The target is the transcriptional regulator TraM from Pseudomonadota.

Target sequence: MGYERNDTATDIDLRPIIGLLSNEPEQVVEILTVGAIKKHRTLVDRAERMFQVAHAGDRSDEKEPSDAHLAYLEATIEMHAQMSALTTLLNILGRTPKV

Starting minibinder sequence: QDYVRVSIEDAVKFLAKLRGVSVEKMRKAAEKNSQLFLMFRFYVAGYYHTKGPPEGVSLSEAMKRFVEAAKKKPSLAVLQTLDGIKSLLQ

The predicted pose of the binder on its target:
Amino acid sequence: MGYERNDTATDIDLRPIIGLLSNEPEQVVEILTVGAIKKHRTLVDRAERMFQVAHAGDRSDEKEPSDAHLAYLEATIEMHAQMSALTTLLNILGRTPKV
Amino acid sequence: QDYVRVSIEDAVKFLAKLRGVSVEKMRKAAEKNSQLFLMFRFYVAGYYHTKGPPEGVSLSEAMKRFVEAAKKKPSLAVLQTLDGIKSLLQ
């Protein structure tokens, strides 16, 4: 049994977040969105750092992933996963709040 | 703070031109994953929030300059967002 990549991967289902916030006042959603923007900035910075580390010493062992490469992938996955929440909050709020 | 405001239609039209595809094909991509297009719009606005509003250029030219800037001083998040949008066209 070989591993087969699922090329039909689709969008993350964000309807639970929409449902969670459907009855919250705009002020609450704004607070959450500001927090998500700040978190996004942190995750972007972390992914950038991990990318630089992996790129600086990479390519010497192309058959085995290095710890640095795995850390870069993990940081990037976390950034994009949080990006899904951020965009959902921006859509619900309907505007970009001041941060 | 005054951001450059990029509508979904502005982004769709620009990205269709950037990728050499029809506006309708790019609109279908936005329907598949509107998150990526919202992030693109958010990054454009953030870029010009920091740099200041673009002077005397169209919104399309402003987005073009943003993409060029992200390639010159690589921005991982921006480039991966653009790659994600490109992948929706497959």

Every structure and outcome described here is a computed prediction, and no binding has been measured.

The first mutant, G46→D/T50→R in helix 3 of the binder, gives a large predicted gain over the starting design. Neither original residue has a lasting partner on TraM. D46 now forms a salt bridge with target R41, and binder A45 and H49 settle against target T96. R50 also lies near R41, where the like charges should repel. The salt bridge is the likelier source of the gain, although the changes are not tested separately. This mutant becomes the template, the best design so far, on which further changes are made and judged.

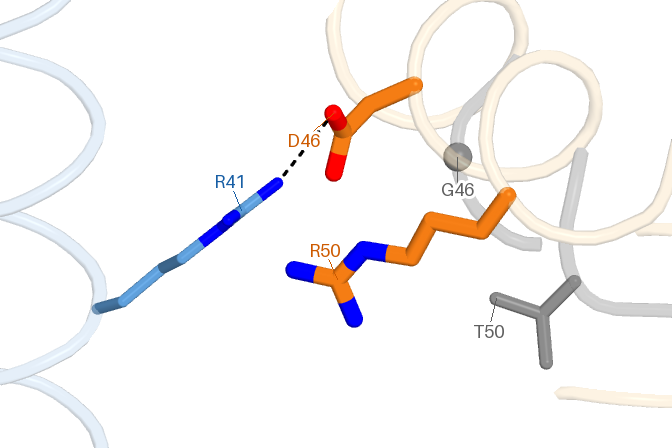
G46→D/T50→R beside target R41, with old side chains in gray, new ones in orange and target residues in blue. Only one of the repeated predictions is pictured each time, with dashes for its possible hydrogen bonds; the text counts only contacts that most of the models share.

M39→E/A45→G, also in helix 3, is predicted to be deleterious. The binder's methionine lies across target M83, L86 and T87, whereas glutamate reaches only M83 and brings a charge to a largely nonpolar patch. Glycine gives up the alanine's contact with target T96, which binder F42 and H49 lose as well. Either change could be responsible, and neither is kept.

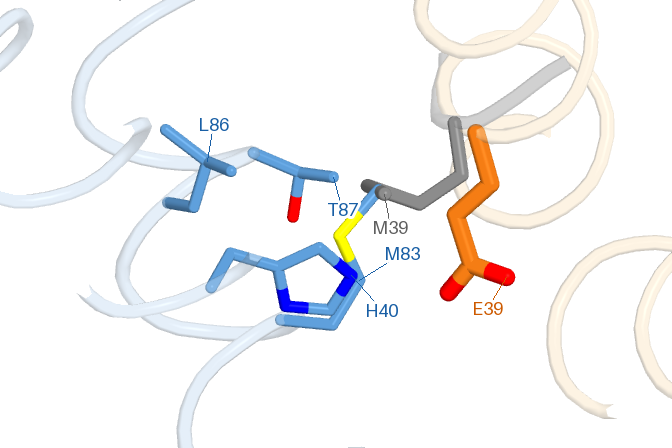
M39→E with target H40, M83, L86 and T87.

With H49→Y/E55→K, the modelled interface deteriorates sharply. The histidine, in helix 3, rests against T96 and K98 in the target's C-terminal tail. The larger tyrosine keeps K98 and hydrogen-bonds to the backbone of target V99, but leaves T96. Binder position 55 is in a loop and engages TraM in neither form, so suspicion falls on the tyrosine, though the charge reversal could act indirectly.

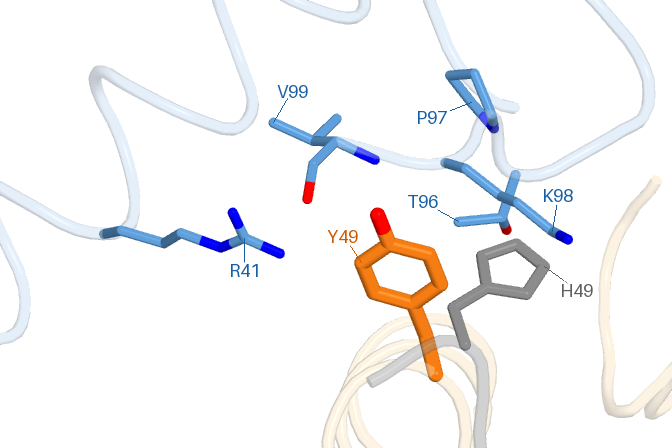
H49→Y with target R41 and T96 through V99.

Q35→T/M39→W, both in helix 3, is predicted to weaken binding. The glutamine lies against target T87, which the shorter threonine only grazes. Tryptophan keeps target M83 and hydrogen-bonds to T87, but no longer meets L86. Farther away, binder Q80 loses its hydrogen bond to target Y72, which suggests that the pair alters how the binder sits.

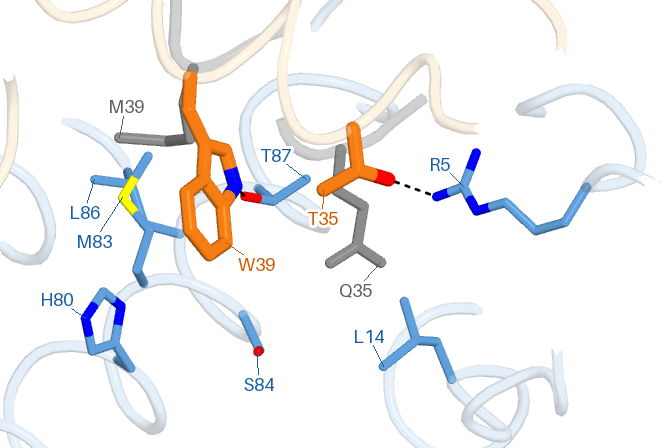
Q35→T/M39→W among target residues including M83, S84, L86 and T87.

Predicted affinity is much lower for M39→S/D46→I. Of the methionine's target partners, serine retains just M83. Isoleucine has no charge to offer target R41 and merely brushes it, so the salt bridge disappears. Binder H49 also parts from target T96. The missing charge pair is a plausible main cause, although the serine may contribute.

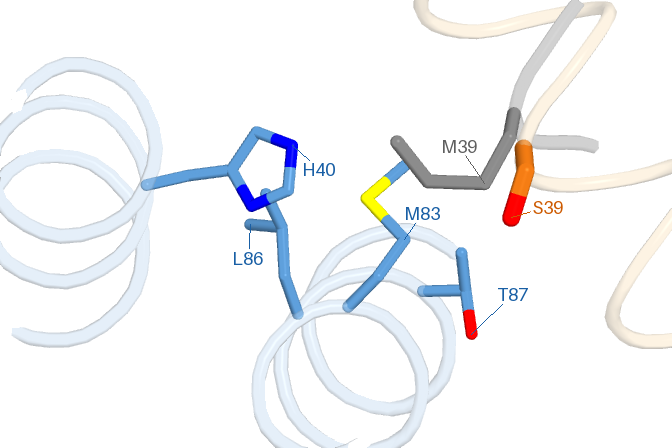
M39→S with target H40, M83, L86 and T87.

Q35→L/F42→I brings a large predicted loss. In the template, Q35 leans on target T87, and F42 extends from helix 3 to target I37, L90 and T96. The mutant cannot be placed reliably on TraM, so its contacts are unknown. A shorter, branched isoleucine may fail to span the surface that the aromatic ring covers, and leucine also removes a polar group beside T87.

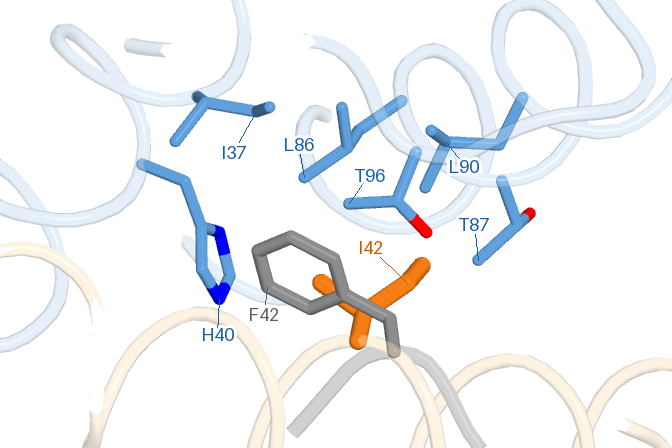
F42→I with target I37, H40, L86, T87, L90 and T96.

For D2→L/R50→G, predicted affinity is lower. D2, in the binder's N-terminal loop, only skims target R95 and T96, and leucine finds no stable partner. Glycine removes the like charge near target R41, which might seem helpful, but binder H49 loses target T96. Glycine favors helices much less than arginine does, so it may loosen this part of helix 3.

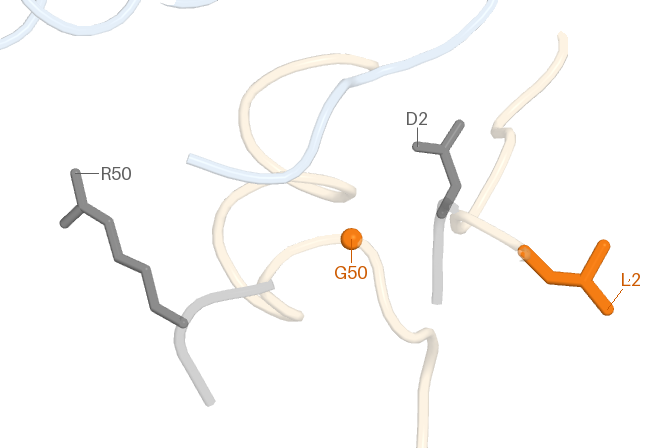
D2→L/R50→G with the old binder laid onto the new pose and no target residue near enough to draw.

D46→P/R50→Q is predicted to be strongly deleterious. Both template residues face target R41, and the mutant has no dependable modelled position on TraM. Proline cannot form the aspartate's salt bridge, and it lacks the backbone NH that a helix needs for hydrogen bonding. Those costs probably exceed any relief from removing the positive charge at binder position 50.

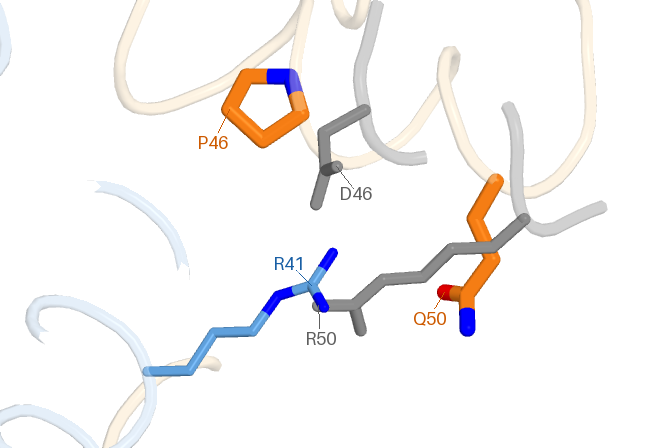
D46→P/R50→Q near target R41, with the mutant laid onto the template's pose.

L76→H/A77→F, in helix 5, is predicted to weaken binding greatly. The leucine nestles against target A47, E48 and F51. Histidine adds a hydrogen bond to E48 but gives up A47. The alanine fits against target V44 and M79, while phenylalanine spreads onto A47 and E48 too. Meanwhile binder Q80 loses its hydrogen bond to target Y72, and binder Y43 its close fit with target H40. The added bulk may prop the helices apart, gaining local contacts at the expense of distant ones.

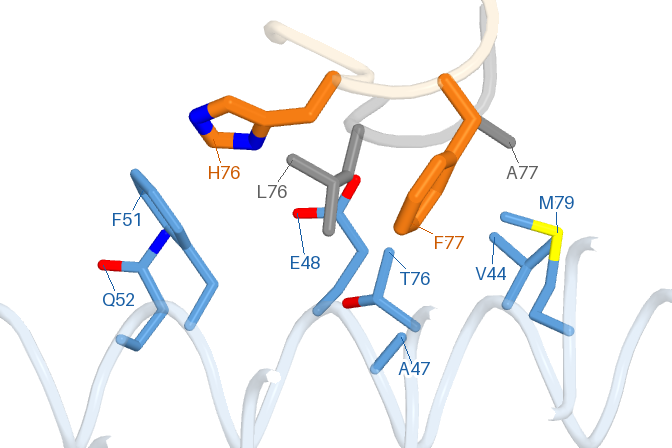
L76→H/A77→F among target residues including V44, A47, E48, F51 and M79.

The modelled interface deteriorates badly with D46→W/T81→Y. In the template, D46 pairs with target R41, and T81 in helix 5 hardly reaches target M83. No trustworthy arrangement emerges for the mutant, so new contacts cannot explain the result. Losing the salt bridge and accommodating two large rings are both possible causes.

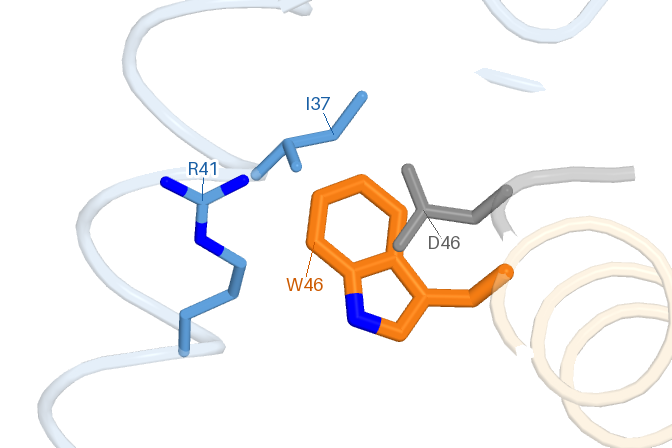
D46→W with target I37 and R41.

A large predicted loss follows from the next pair of changes.

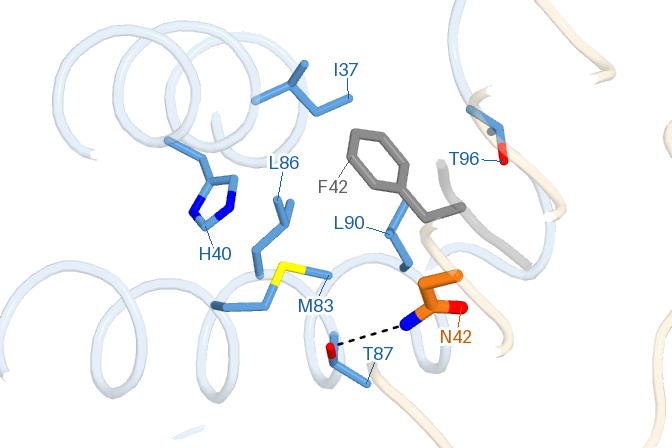
F42→N among target residues including I37, M83, L86, L90 and T96.That pair is F42→N/H49→Y. Asparagine puts a small polar amide where the phenylalanine covers target I37, L90 and T96, and tyrosine again replaces the histidine beside target T96 and K98. The mutant's placement is too uncertain to read, but the result fits a need for a large nonpolar side chain at binder position 42.

M39→F/H49→Y is predicted to be highly deleterious. Phenylalanine keeps target M83 and T87 and trades L86 for S84. Tyrosine lies against target P97 and K98 and is again away from T96. H49→Y has now accompanied large predicted losses with three different partners, which implicates it without isolating it.

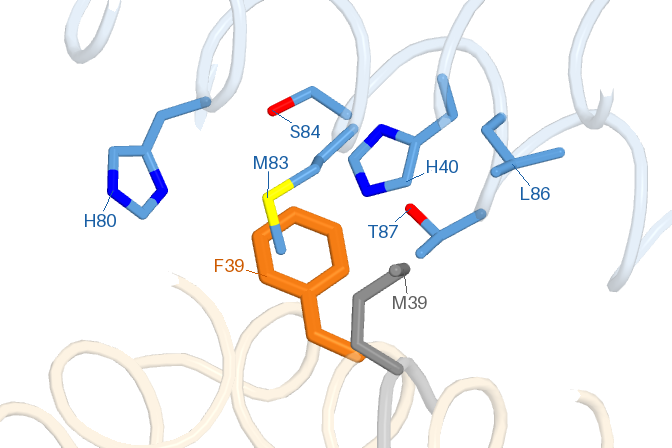
M39→F with target H40, H80, M83, S84, L86 and T87.

With Y43→D/R50→E, predicted affinity is far lower. Y43, in helix 3, both lies against target H40 and hydrogen-bonds to it, while the short aspartate holds nothing on TraM. Glutamate might be expected to pair with target R41, yet it makes no lasting contact. Binder A45 and H49 also lose target T96. Opposite charge alone seems insufficient to make a salt bridge here.

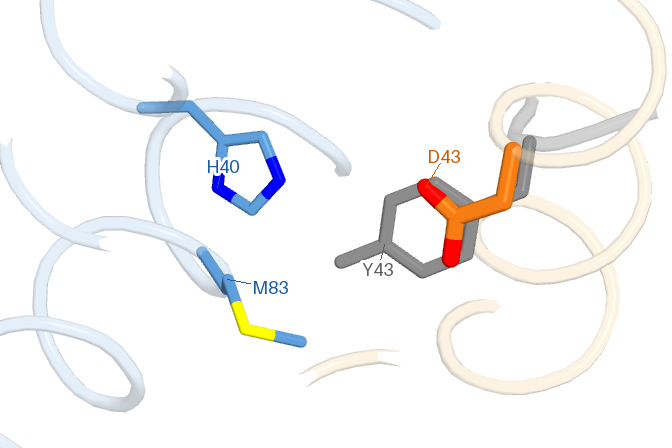
Y43→D with target H40 and M83.

M39→I/Y43→Q produces a steep predicted loss. Isoleucine preserves the contacts with target M83 and T87, though not L86. Glutamine can form hydrogen bonds, but here it misses target H40 and only grazes M83. As with aspartate, a reasonable inference is that binder position 43 needs enough reach to engage H40.

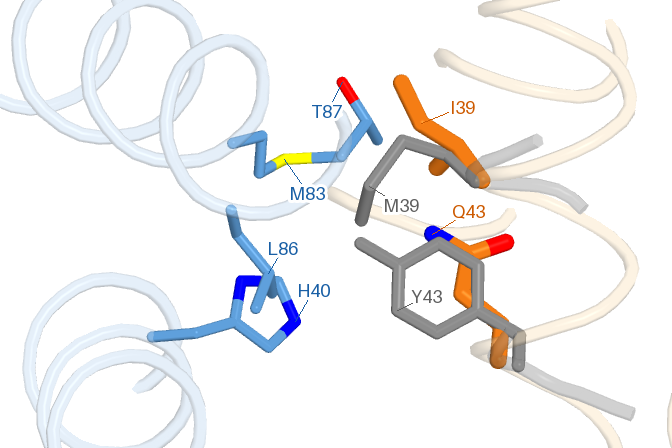
M39→I/Y43→Q with target H40, M83, L86 and T87.

V4→G/M39→N is predicted to be beneficial and becomes the template. The valine, in the binder's N-terminal loop, has no regular partner. Glycine forms a backbone-to-backbone hydrogen bond with target T96, perhaps because it lets the loop bend more freely. Binder R5 comes to lie along target R95 despite their like charges. Asparagine keeps only target M83, which binder F42 now meets too. The methionine's contacts with target L86 and T87 are therefore dispensable in this setting, although the asparagine may simply be tolerated alongside a helpful glycine.

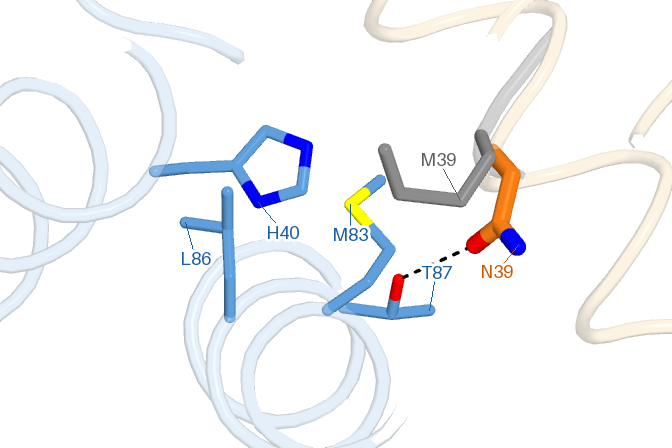
M39→N with target H40, M83, L86 and T87.

With L38→S/P74→K, the modelled interface improves, and both changes join the template. Serine in helix 3 sits against target T87 as leucine does. Lysine, in the loop before helix 5, has the same marginal contact with target E48 as proline. Binder L76 regains a snug fit against E48 that lapses in the preceding mutant. A freer loop or attraction between lysine and E48 could help, but the contacts do not clearly explain the gain.

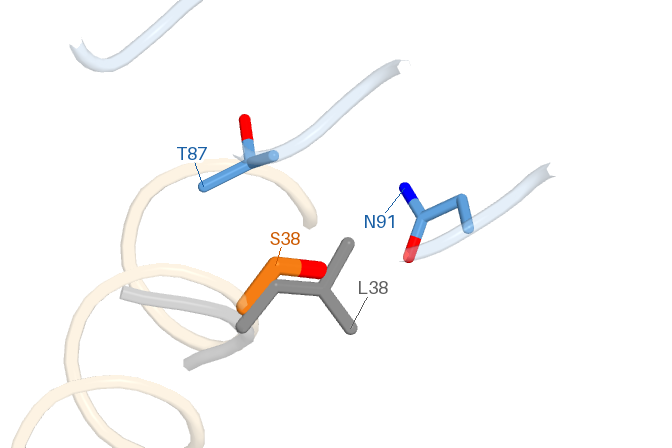
L38→S with target T87 and N91.

R5→D/H49→W is predicted to weaken binding severely. Aspartate might be expected to attract target R95, but it loses the arginine's contact there, and the backbone bond between binder G4 and target T96 goes too. Tryptophan keeps target K98 but leaves T96, as does binder A45. The pair appears to undo much of the binder's hold on the target's tail.

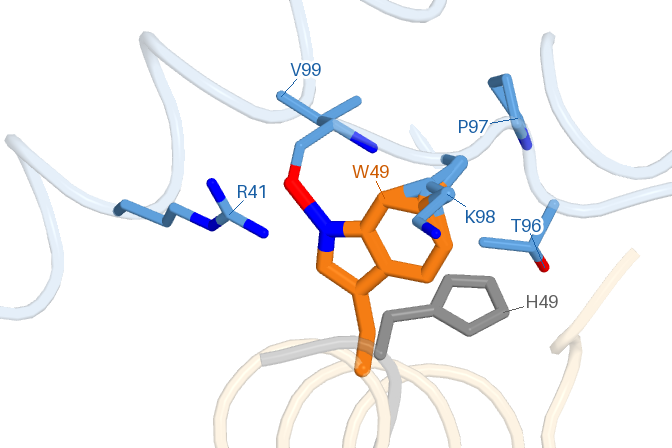
H49→W with target R41 and T96 through V99.

Q35→N/Y43→R is predicted to be neutral, so the template stays. The glutamine hydrogen-bonds to target T87 and the backbone of S84, whereas the shorter asparagine only skims target L14, T87 and N91. A new hydrogen bond from binder S38 to target N91 may compensate. Arginine preserves both the tyrosine's hydrogen bond and its close fit with target H40, supporting the idea that reach and hydrogen bonding matter more here than an aromatic ring.

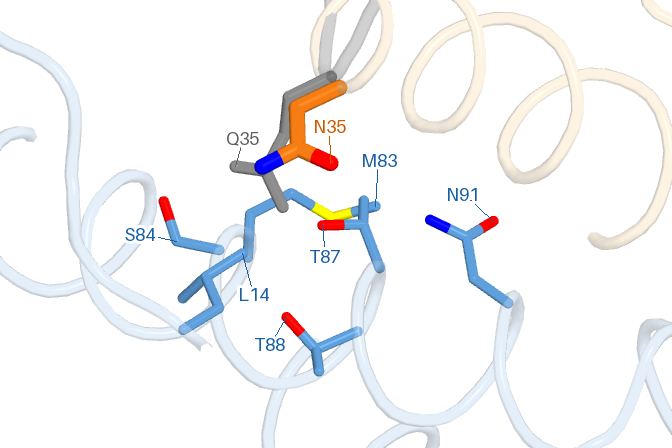
Q35→N with target L14, M83, S84, T87, T88 and N91.

The best design overall carries V4→G/L38→S/M39→N/G46→D/T50→R/P74→K. It shows a large predicted gain over the start, and its interface is modelled with confidence.

Final sequence: QDYGRVSIEDAVKFLAKLRGVSVEKMRKAAEKNSQLFSNFRFYVADYYHRKGPPEGVSLSEAMKRFVEAAKKKKSLAVLQTLDGIKSLLQ

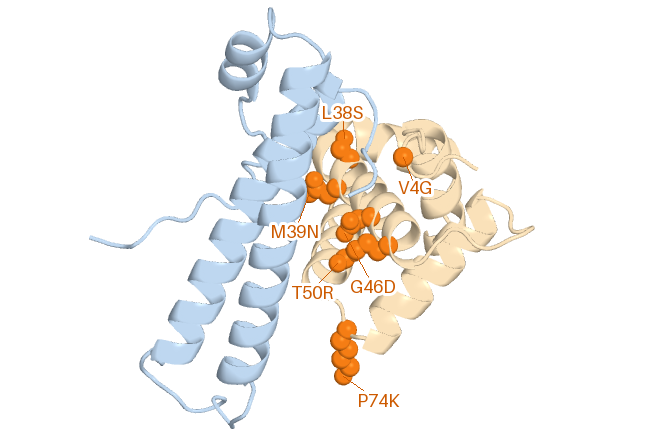
The final complex, with the target in pale blue, the binder in pale orange and side chains that differ from the start as orange spheres.

The predictions favor a binder that covers TraM's helical face while holding its C-terminal tail, though the paired changes make each positional preference an inference. On binder helix 3, they favor a large nonpolar ring at 42 against target I37, M83, L86, L90 and T96. Binder position 43 suits a long hydrogen-bonding side chain, tyrosine or arginine, for target H40, and position 46 suits aspartate for target R41. The tail around target T96 is best held by the binder's flexible G4, small A45 and compact H49, with R5 and R50 retained despite nearby positive charges. Small polar residues are accepted at binder positions 38 and 39.

On binder helix 5, the predictions favor leucine at 76 against target A47 and F51, alanine at 77 against target V44 and M79, and glutamine at 80 to hydrogen-bond with target Y72 and H80. They disfavor replacing the binder's F42 or D46, shortening its side chain at 43, placing larger rings at 49, 76 or 77, and introducing glycine or proline into helix 3.